# Substitutions in a minibinder against a mycobacterial polyketide cyclase family protein

The target was a Mycobacteriaceae protein of the polyketide cyclase / dehydrase and lipid transport family.

Target sequence: MQPATTADPLCGVALADMGFGVRIRLPMVIVDRHVASPPDAVWTVLTDLEAWPQWGPSISGAALDSGGRYLSAGSTGTVRAIGGVTVPFAVTEFDAGRRWAWSVVGVPATAHGVDPAPGGCRVWFEVPWWAAPYTAVCAIALRRIDSLAATRM

Starting minibinder sequence: NRALFEMISRLFSSIVRQTIKSGKRELRNGEAEDPADMAFLIRMLEVGLAAFDRAVAEYLRSQ

Predicted complex (target, then binder):
């Protein structure tokens, strides 16, 4: 039997074998990973725009309209994709140390967060259900965040 | 509207393609902590991208 496709319910089982959780809470799908770093180290990686190109596989750069480095409530700015496309974003939810969500080109996109957990934290991404194949992008990003947070300890 | 849908669809596909390229680069450079897991994630992305591109093309033809 060939491995399951990303549209197959068994793709969630494959991700679990790799150390990822996948939960469906319509209209969103959540991918998460336990990380041995403290929650605040992971939160810093998630909100530091200079770190985004290191964990976001399609991101070559990002800038806040304010000129600052870290996301805050109501932040707006631009993100540059590899290949040169620059698109606007706006932070639509910001719960400091816990969660942030954004819209990209005016469209609600992903949410990102961290919860304390035994031995470290659980870092998670929330993705709209119609973008479910993006869960593999999230898995790659979460591994990179894990590695980046470890270097900041 | 159709133009916005096409732009967002192309952006999404581009993000997935760049992720595949980035993951393949990690494999080539020996940078992946678990090469088998990365290879599987890349396969998931390749299959998912093909399905997504087909679905978008079909939707646009039906409009």

All structures and binding outcomes described here came from computation, and none was measured.

## Variant 1: L11W and S22W

Consider L11W with S22W, which worsened predicted binding relative to the starting design. In the binder's first helix, L11 had made no lasting contact, while S22 had formed a hydrogen bond with target R144. The variant could not be placed reliably on the target. Losing the serine hydroxyl or adding bulky rings could have been responsible, and the starting design remained the current lead.

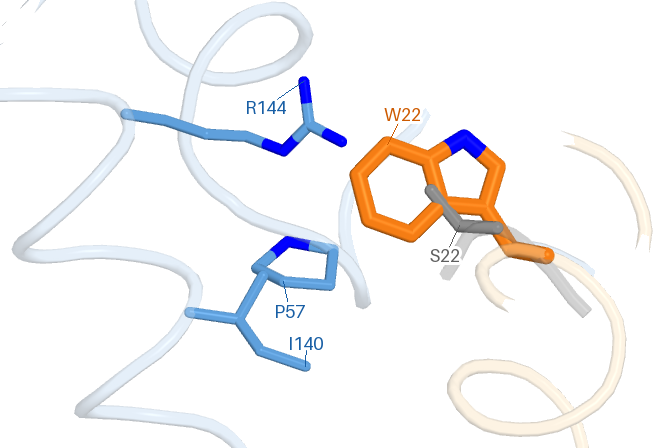
S22W beside target P57, I140 and R144, with the old side chain in gray, the new one in orange and target residues in blue. In every panel, a dashed line is a polar contact in that particular model; some don't hold up in repeat predictions, and the text doesn't count them.

## Variant 2: T19V and E26A

With T19V and E26A, the modelled complex weakened greatly. In the binder's first helix, T19 had rested against target P57 and V137, and E26 had formed a salt bridge with target R144. No dependable pose emerged, and the pair was dropped. Valine is close to threonine in size, whereas alanine removes glutamate's charge and reach, so the salt bridge seemed the likelier loss.

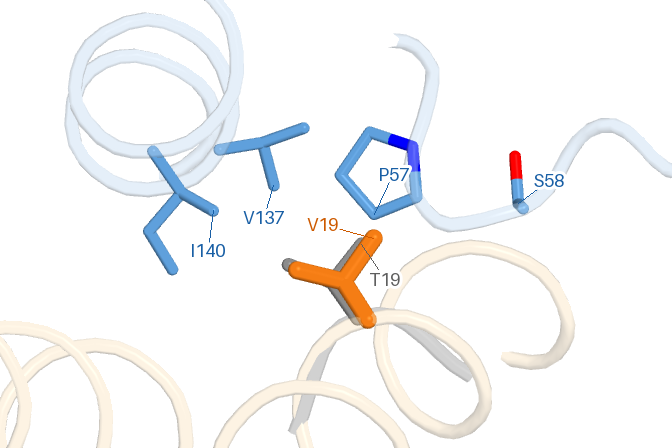
T19V laid onto the earlier design's pose, near target P57, S58, V137 and I140.

## Variant 3: I8L

The effect of I8L on predicted target engagement was negligible. Binder I8, in the first helix, had leaned on target V107, and leucine did the same. This hydrophobic contact apparently accepted either branching pattern in a side chain of the same size. The current lead kept I8.

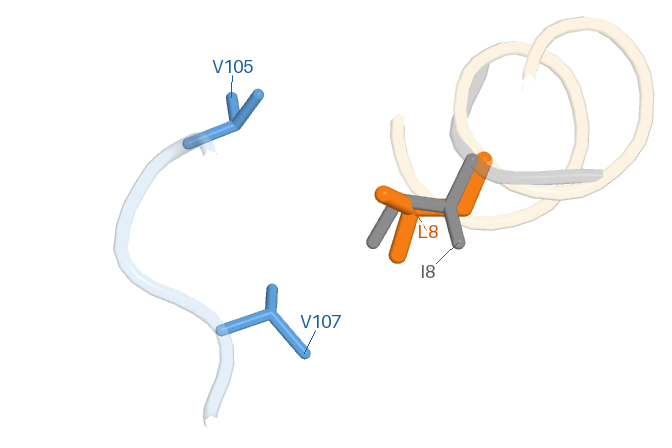
I8L beside target V105 and V107.

## Variant 4: L45W and G48S

L45W and G48S left the design a much weaker predicted binder. In its second helix, L45 had sat against target A136, while G48 had no consistent partner. The variant's position on the target was uncertain. Tryptophan may have been too large to lie against the target helix, although the added serine side chain could also have interfered. Neither substitution was kept.

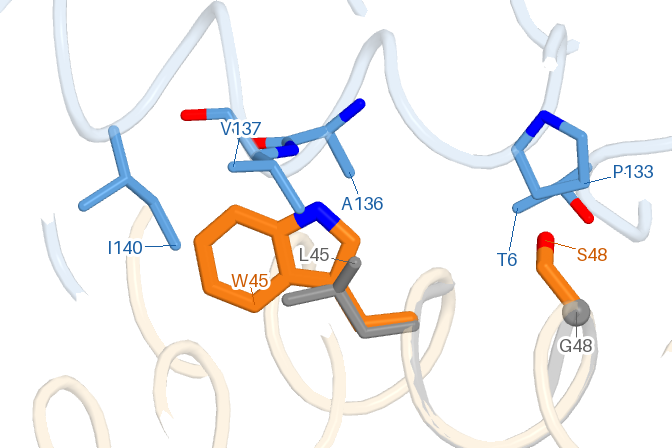
L45W and G48S laid onto the earlier design's pose, near target P133, A136, V137 and I140.

## Variant 5: E33V

In predicted binding, the E33V variant was impaired. E33, in the binder's loop, had only grazed target S147, and the variant gave no reliable pose, so the contacts did not explain the decline. One possibility was that a hydrophobic, branched residue suited this loop less well than glutamate. E33 stayed.

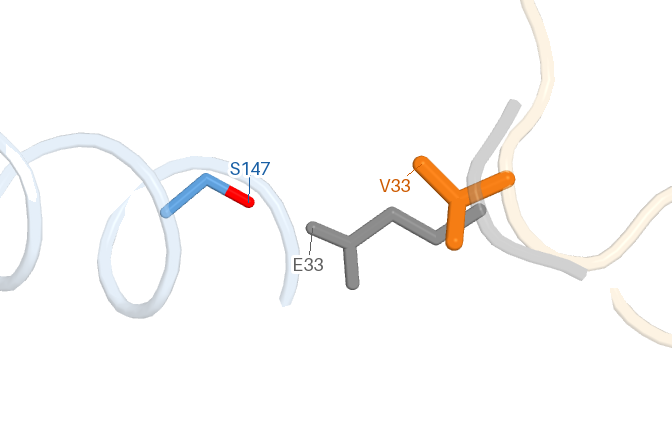
E33V beside target S147.

## Variant 6: L11F and L41V

As for L11F with L41V, the design was predicted to bind far more loosely. Binder L11 had lacked a steady contact, but L41, in the second helix, had nestled among target M18, A136, A139 and I140. The new complex could not be modelled with confidence. Valine was plausibly too short to fill that hydrophobic site, though a cost from L11F could not be excluded. Both were discarded.

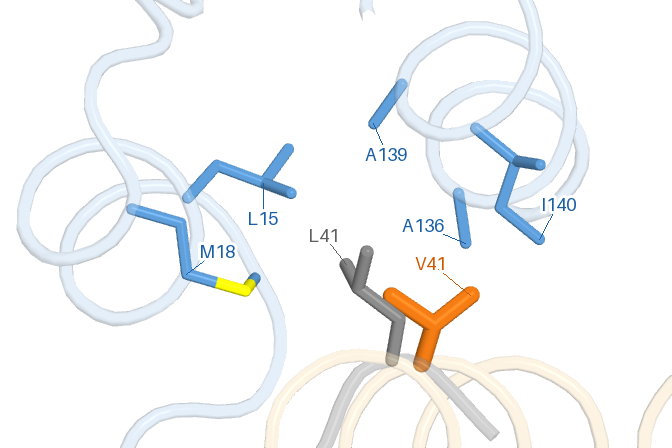
L41V among target L15, M18, A136, A139 and I140.

## Variant 7: L4F and L41F

Consider L4F with L41F, which greatly improved predicted binding. Early in the binder's first helix, L4 had made no stable contact, whereas F4 reached target V107. In the second helix, F41 retained leucine's contacts with target M18, A139 and I140, gave up A136 and gained F20. The larger ring probably filled this hydrophobic site better, with target F20 offering an aromatic partner.

The binder also shifted on the target. Its I8 gained target V105, its I15 moved from target S58 and Y134 to A81, and its Q18 exchanged target S58 for G83. The benefit could not be assigned to either substitution alone, and both were carried forward as the current lead.

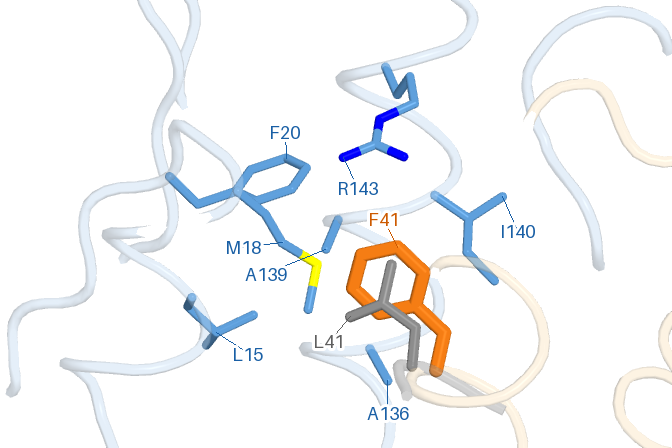
L41F among target M18, F20, A136, A139 and I140.

## Variant 8: L45R

Owing to L45R, the modelled complex weakened sharply. In the current lead, L45 of the second helix had covered target A136 and V137. Arginine yielded no trustworthy pose, presumably because it brought a long, charged side chain to a nonpolar patch. Together with the L45W variant, this suggested a need for a moderately sized hydrophobic residue. L45 was retained.

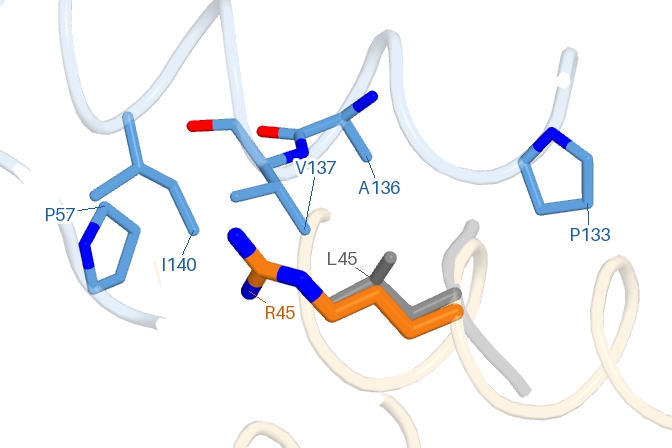
L45R laid onto the earlier design's pose, near target P57, P133, A136, V137 and I140.

## Variant 9: L11S

The effect of L11S on predicted target engagement was a large reduction. Binder L11, in the first helix, had only brushed target V85, V87 and V105, and with serine the placement became uncertain. Such light contacts hardly accounted for so large a change. Leucine may have shielded these valines from water, and it also favors a helix more than serine does. The current lead kept L11.

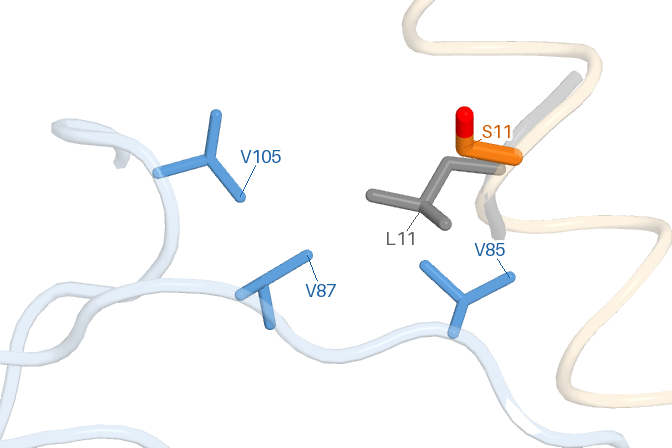
L11S laid onto the earlier design's pose, near target V85, V87 and V105.

## Variant 10: F12V and M38L

F12V and M38L made the design a far weaker binder in the prediction. F12, in the binder's first helix, had lain against target W130, A131 and Y134, while M38, in the second, had met target I140. No convincing arrangement was found for the variant, which was set aside. Valine probably could not replace a broad ring among aromatic neighbors, though exchanging flexible methionine for branched leucine may have contributed.

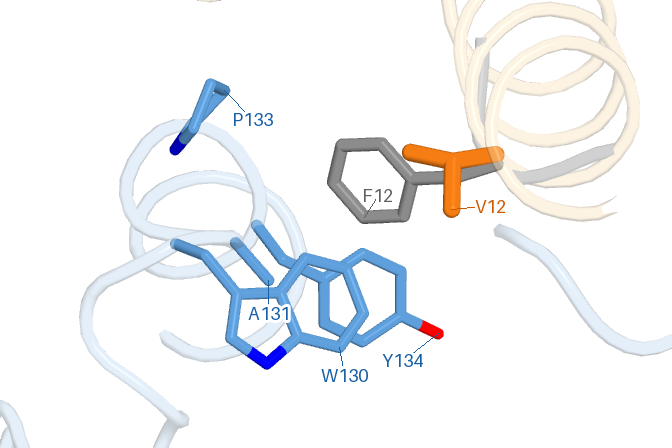
F12V laid onto the earlier design's pose, near target W130, A131, P133 and Y134.

## Variant 11: I8W and F41Y

In computed binding, the variant with I8W and F41Y was severely impaired. Binder I8 had contacted target V105 and V107, and binder F41 had occupied the site lined by target M18, F20, A139 and I140. Without a reliable pose, two explanations stayed open: tryptophan may have crowded the valines, or tyrosine may have buried a hydroxyl in nonpolar surroundings. Neither change was adopted.

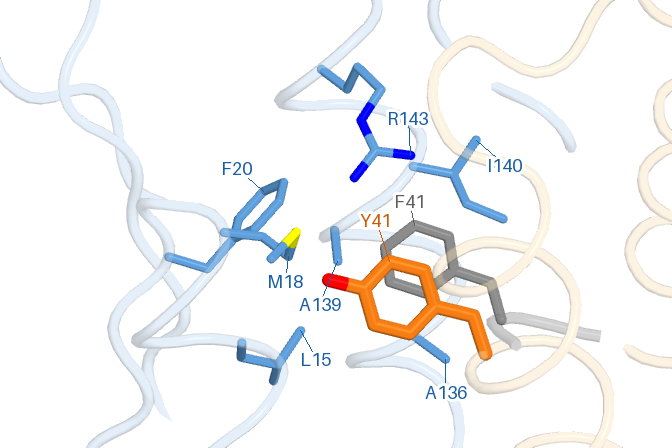
F41Y among target M18, F20, A136, A139 and I140.

## Variant 12: V16L

As for V16L, the design was predicted to bind more tightly. V16, in the binder's first helix, had just reached target Y134, while the longer leucine lightly touched P133, Y134 and V137. Elsewhere, binder L11 settled against target V85, and binder S22 lost contact with target I82. The new contacts at position 16 were faint, so leucine's greater preference for helices may also have helped. This variant became the current lead.

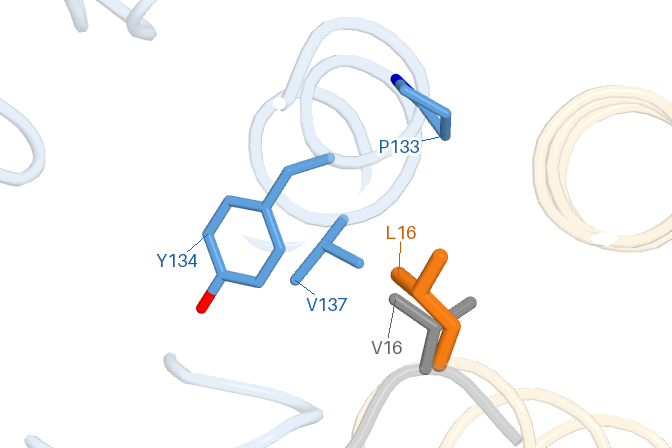
V16L beside target P133, Y134 and V137.

## Variant 13: F12I and E33S

Consider F12I with E33S, which greatly worsened predicted binding. Binder F12 had engaged target W130, A131 and Y134, while binder E33 had skimmed target S147 from the loop. The variant had no well-defined pose and was dropped. Removing the ring at position 12 again looked costly, but E33V had been unfavorable by itself, so the loop substitution may have shared the blame.

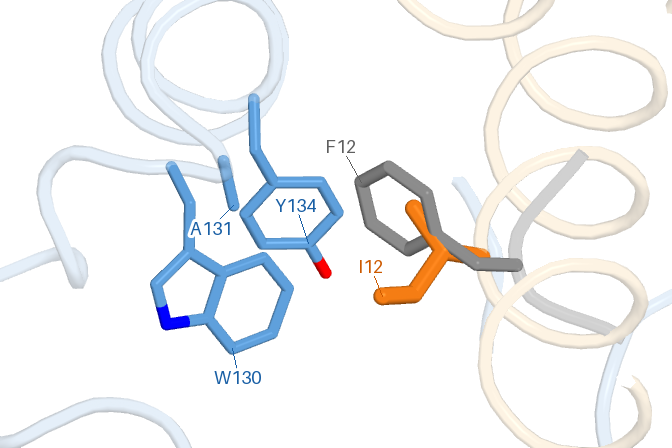
F12I beside target W130, A131 and Y134.

## Variant 14: T19I and F40L

With T19I and F40L, the modelled complex held about as well as before. Binder T19 had contacted target P57, and isoleucine added S58, I82 and V137. In the binder's second helix, F40 had covered target A14, L15 and M18, and leucine lost L15. Binder I15 regained target S58, while binder L11 and M38 lost their packing against target V85 and I140, respectively. Gains and losses may have cancelled, and the current lead was unchanged.

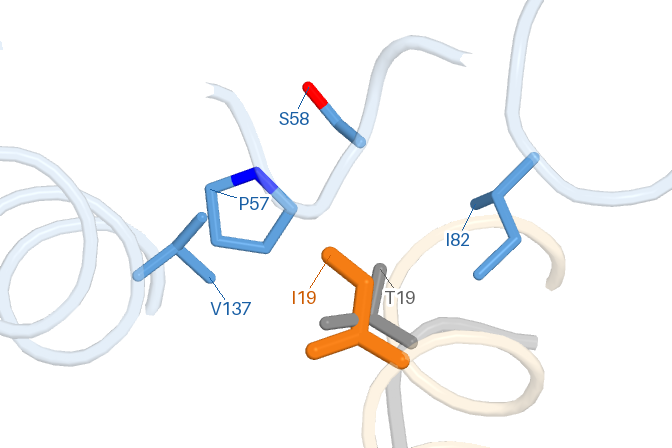
T19I among target P57, S58, I82 and V137.

## Variant 15: L16Y

The effect of L16Y on computed target engagement was a steep decline. L16, in the binder's first helix, had made glancing contact with target P133, Y134 and V137, and the tyrosine variant could not be positioned with confidence. The space apparently accommodated the step from valine to leucine, but not a rigid ring with a polar tip. L16 stayed.

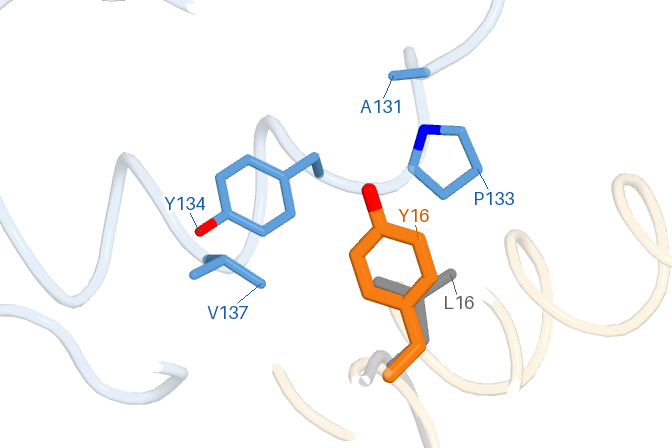
L16Y laid onto the earlier design's pose, near target A131, P133, Y134 and V137.

## Variant 16: T19V and E26A

T19V and E26A, applied this time to the current lead, again left a much weaker predicted binder. Binder T19 had rested on target P57, and binder E26 had still paired with target R144. No secure pose resulted, and the pair was rejected. Because the T19I variant had tolerated losing the threonine hydroxyl, the missing salt bridge was the more plausible cause, although E26A was never tested alone.

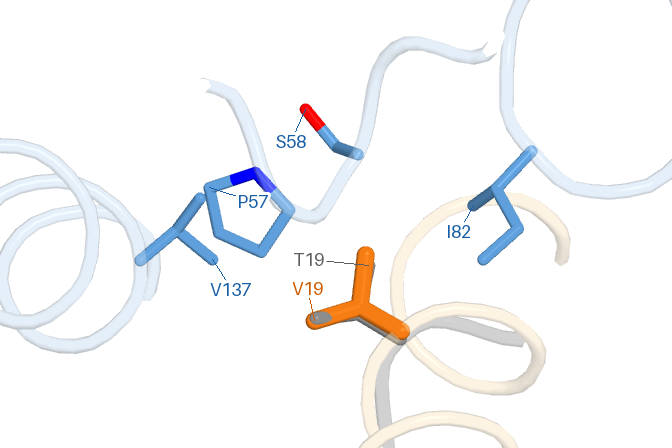
T19V laid onto the earlier design's pose, near target P57, S58, I82 and V137.

## Variant 17: F4M and F40M

In predicted binding, the variant with F4M and F40M was essentially unchanged. Binder F4 had touched target V107, whereas M4 found no steady partner. Binder M40 kept phenylalanine's contacts with target A14 and M18 but lost L15. Neither ring seemed essential, which suggested, without proving it, that L41F had mattered more than L4F in variant 7. The current lead kept both phenylalanines.

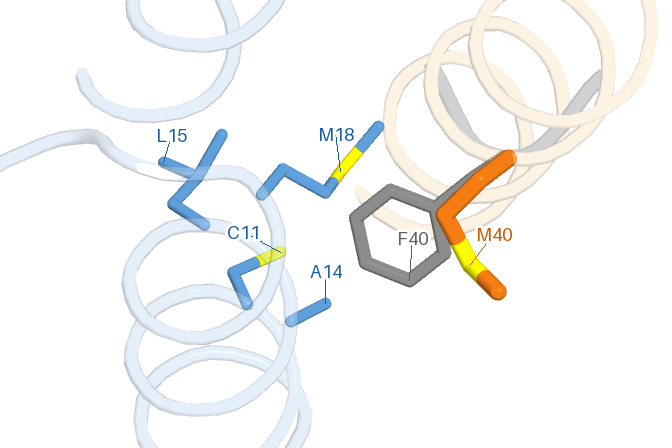
F40M beside target C11, A14, L15 and M18.

## The final design and what this target wants

The best design overall was variant 12, which carried L4F, V16L and L41F. It had a confidently modelled interface and was predicted to bind far better than the starting design.

Final sequence: NRAFFEMISRLFSSILRQTIKSGKRELRNGEAEDPADMAFFIRMLEVGLAAFDRAVAEYLRSQ

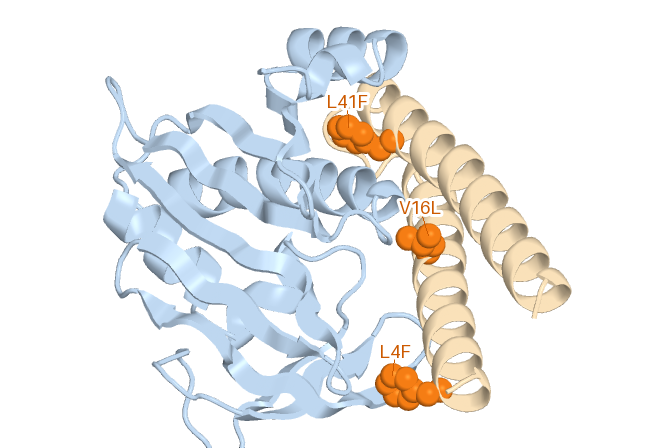
The whole final complex, with the target in pale blue, the binder in pale orange and the side chains changed by L4F, V16L and L41F as orange spheres.

The predictions favored a closely fitted hydrophobic face spanning both binder helices. On the second helix, they favored phenylalanine at position 41, against target M18, F20, A139 and I140, and leucine at 45, against target A136 and V137. On the first, they favored phenylalanine at 12 beside target W130 and Y134, leucine at 11 near target V85, and leucine at 16 near target P133, Y134 and V137.

Acidic residues complemented this face. Binder E26 paired with target R144, and binder D37, which was never varied, paired with target R143. The predictions also preferred glutamate to valine at binder loop position 33. They were more permissive at binder positions 4, 8, 19 and 40, where variants with other medium-sized hydrophobic side chains fared about equally.

The predictions argued against serine at binder position 11, tyrosine at 16 and arginine at 45. Less directly, since the evidence came from paired substitutions, they disfavored removing the ring at 12 or the charge at 26, placing valine or tyrosine at 41, and introducing large aromatic residues at 8, 11, 22 or 45.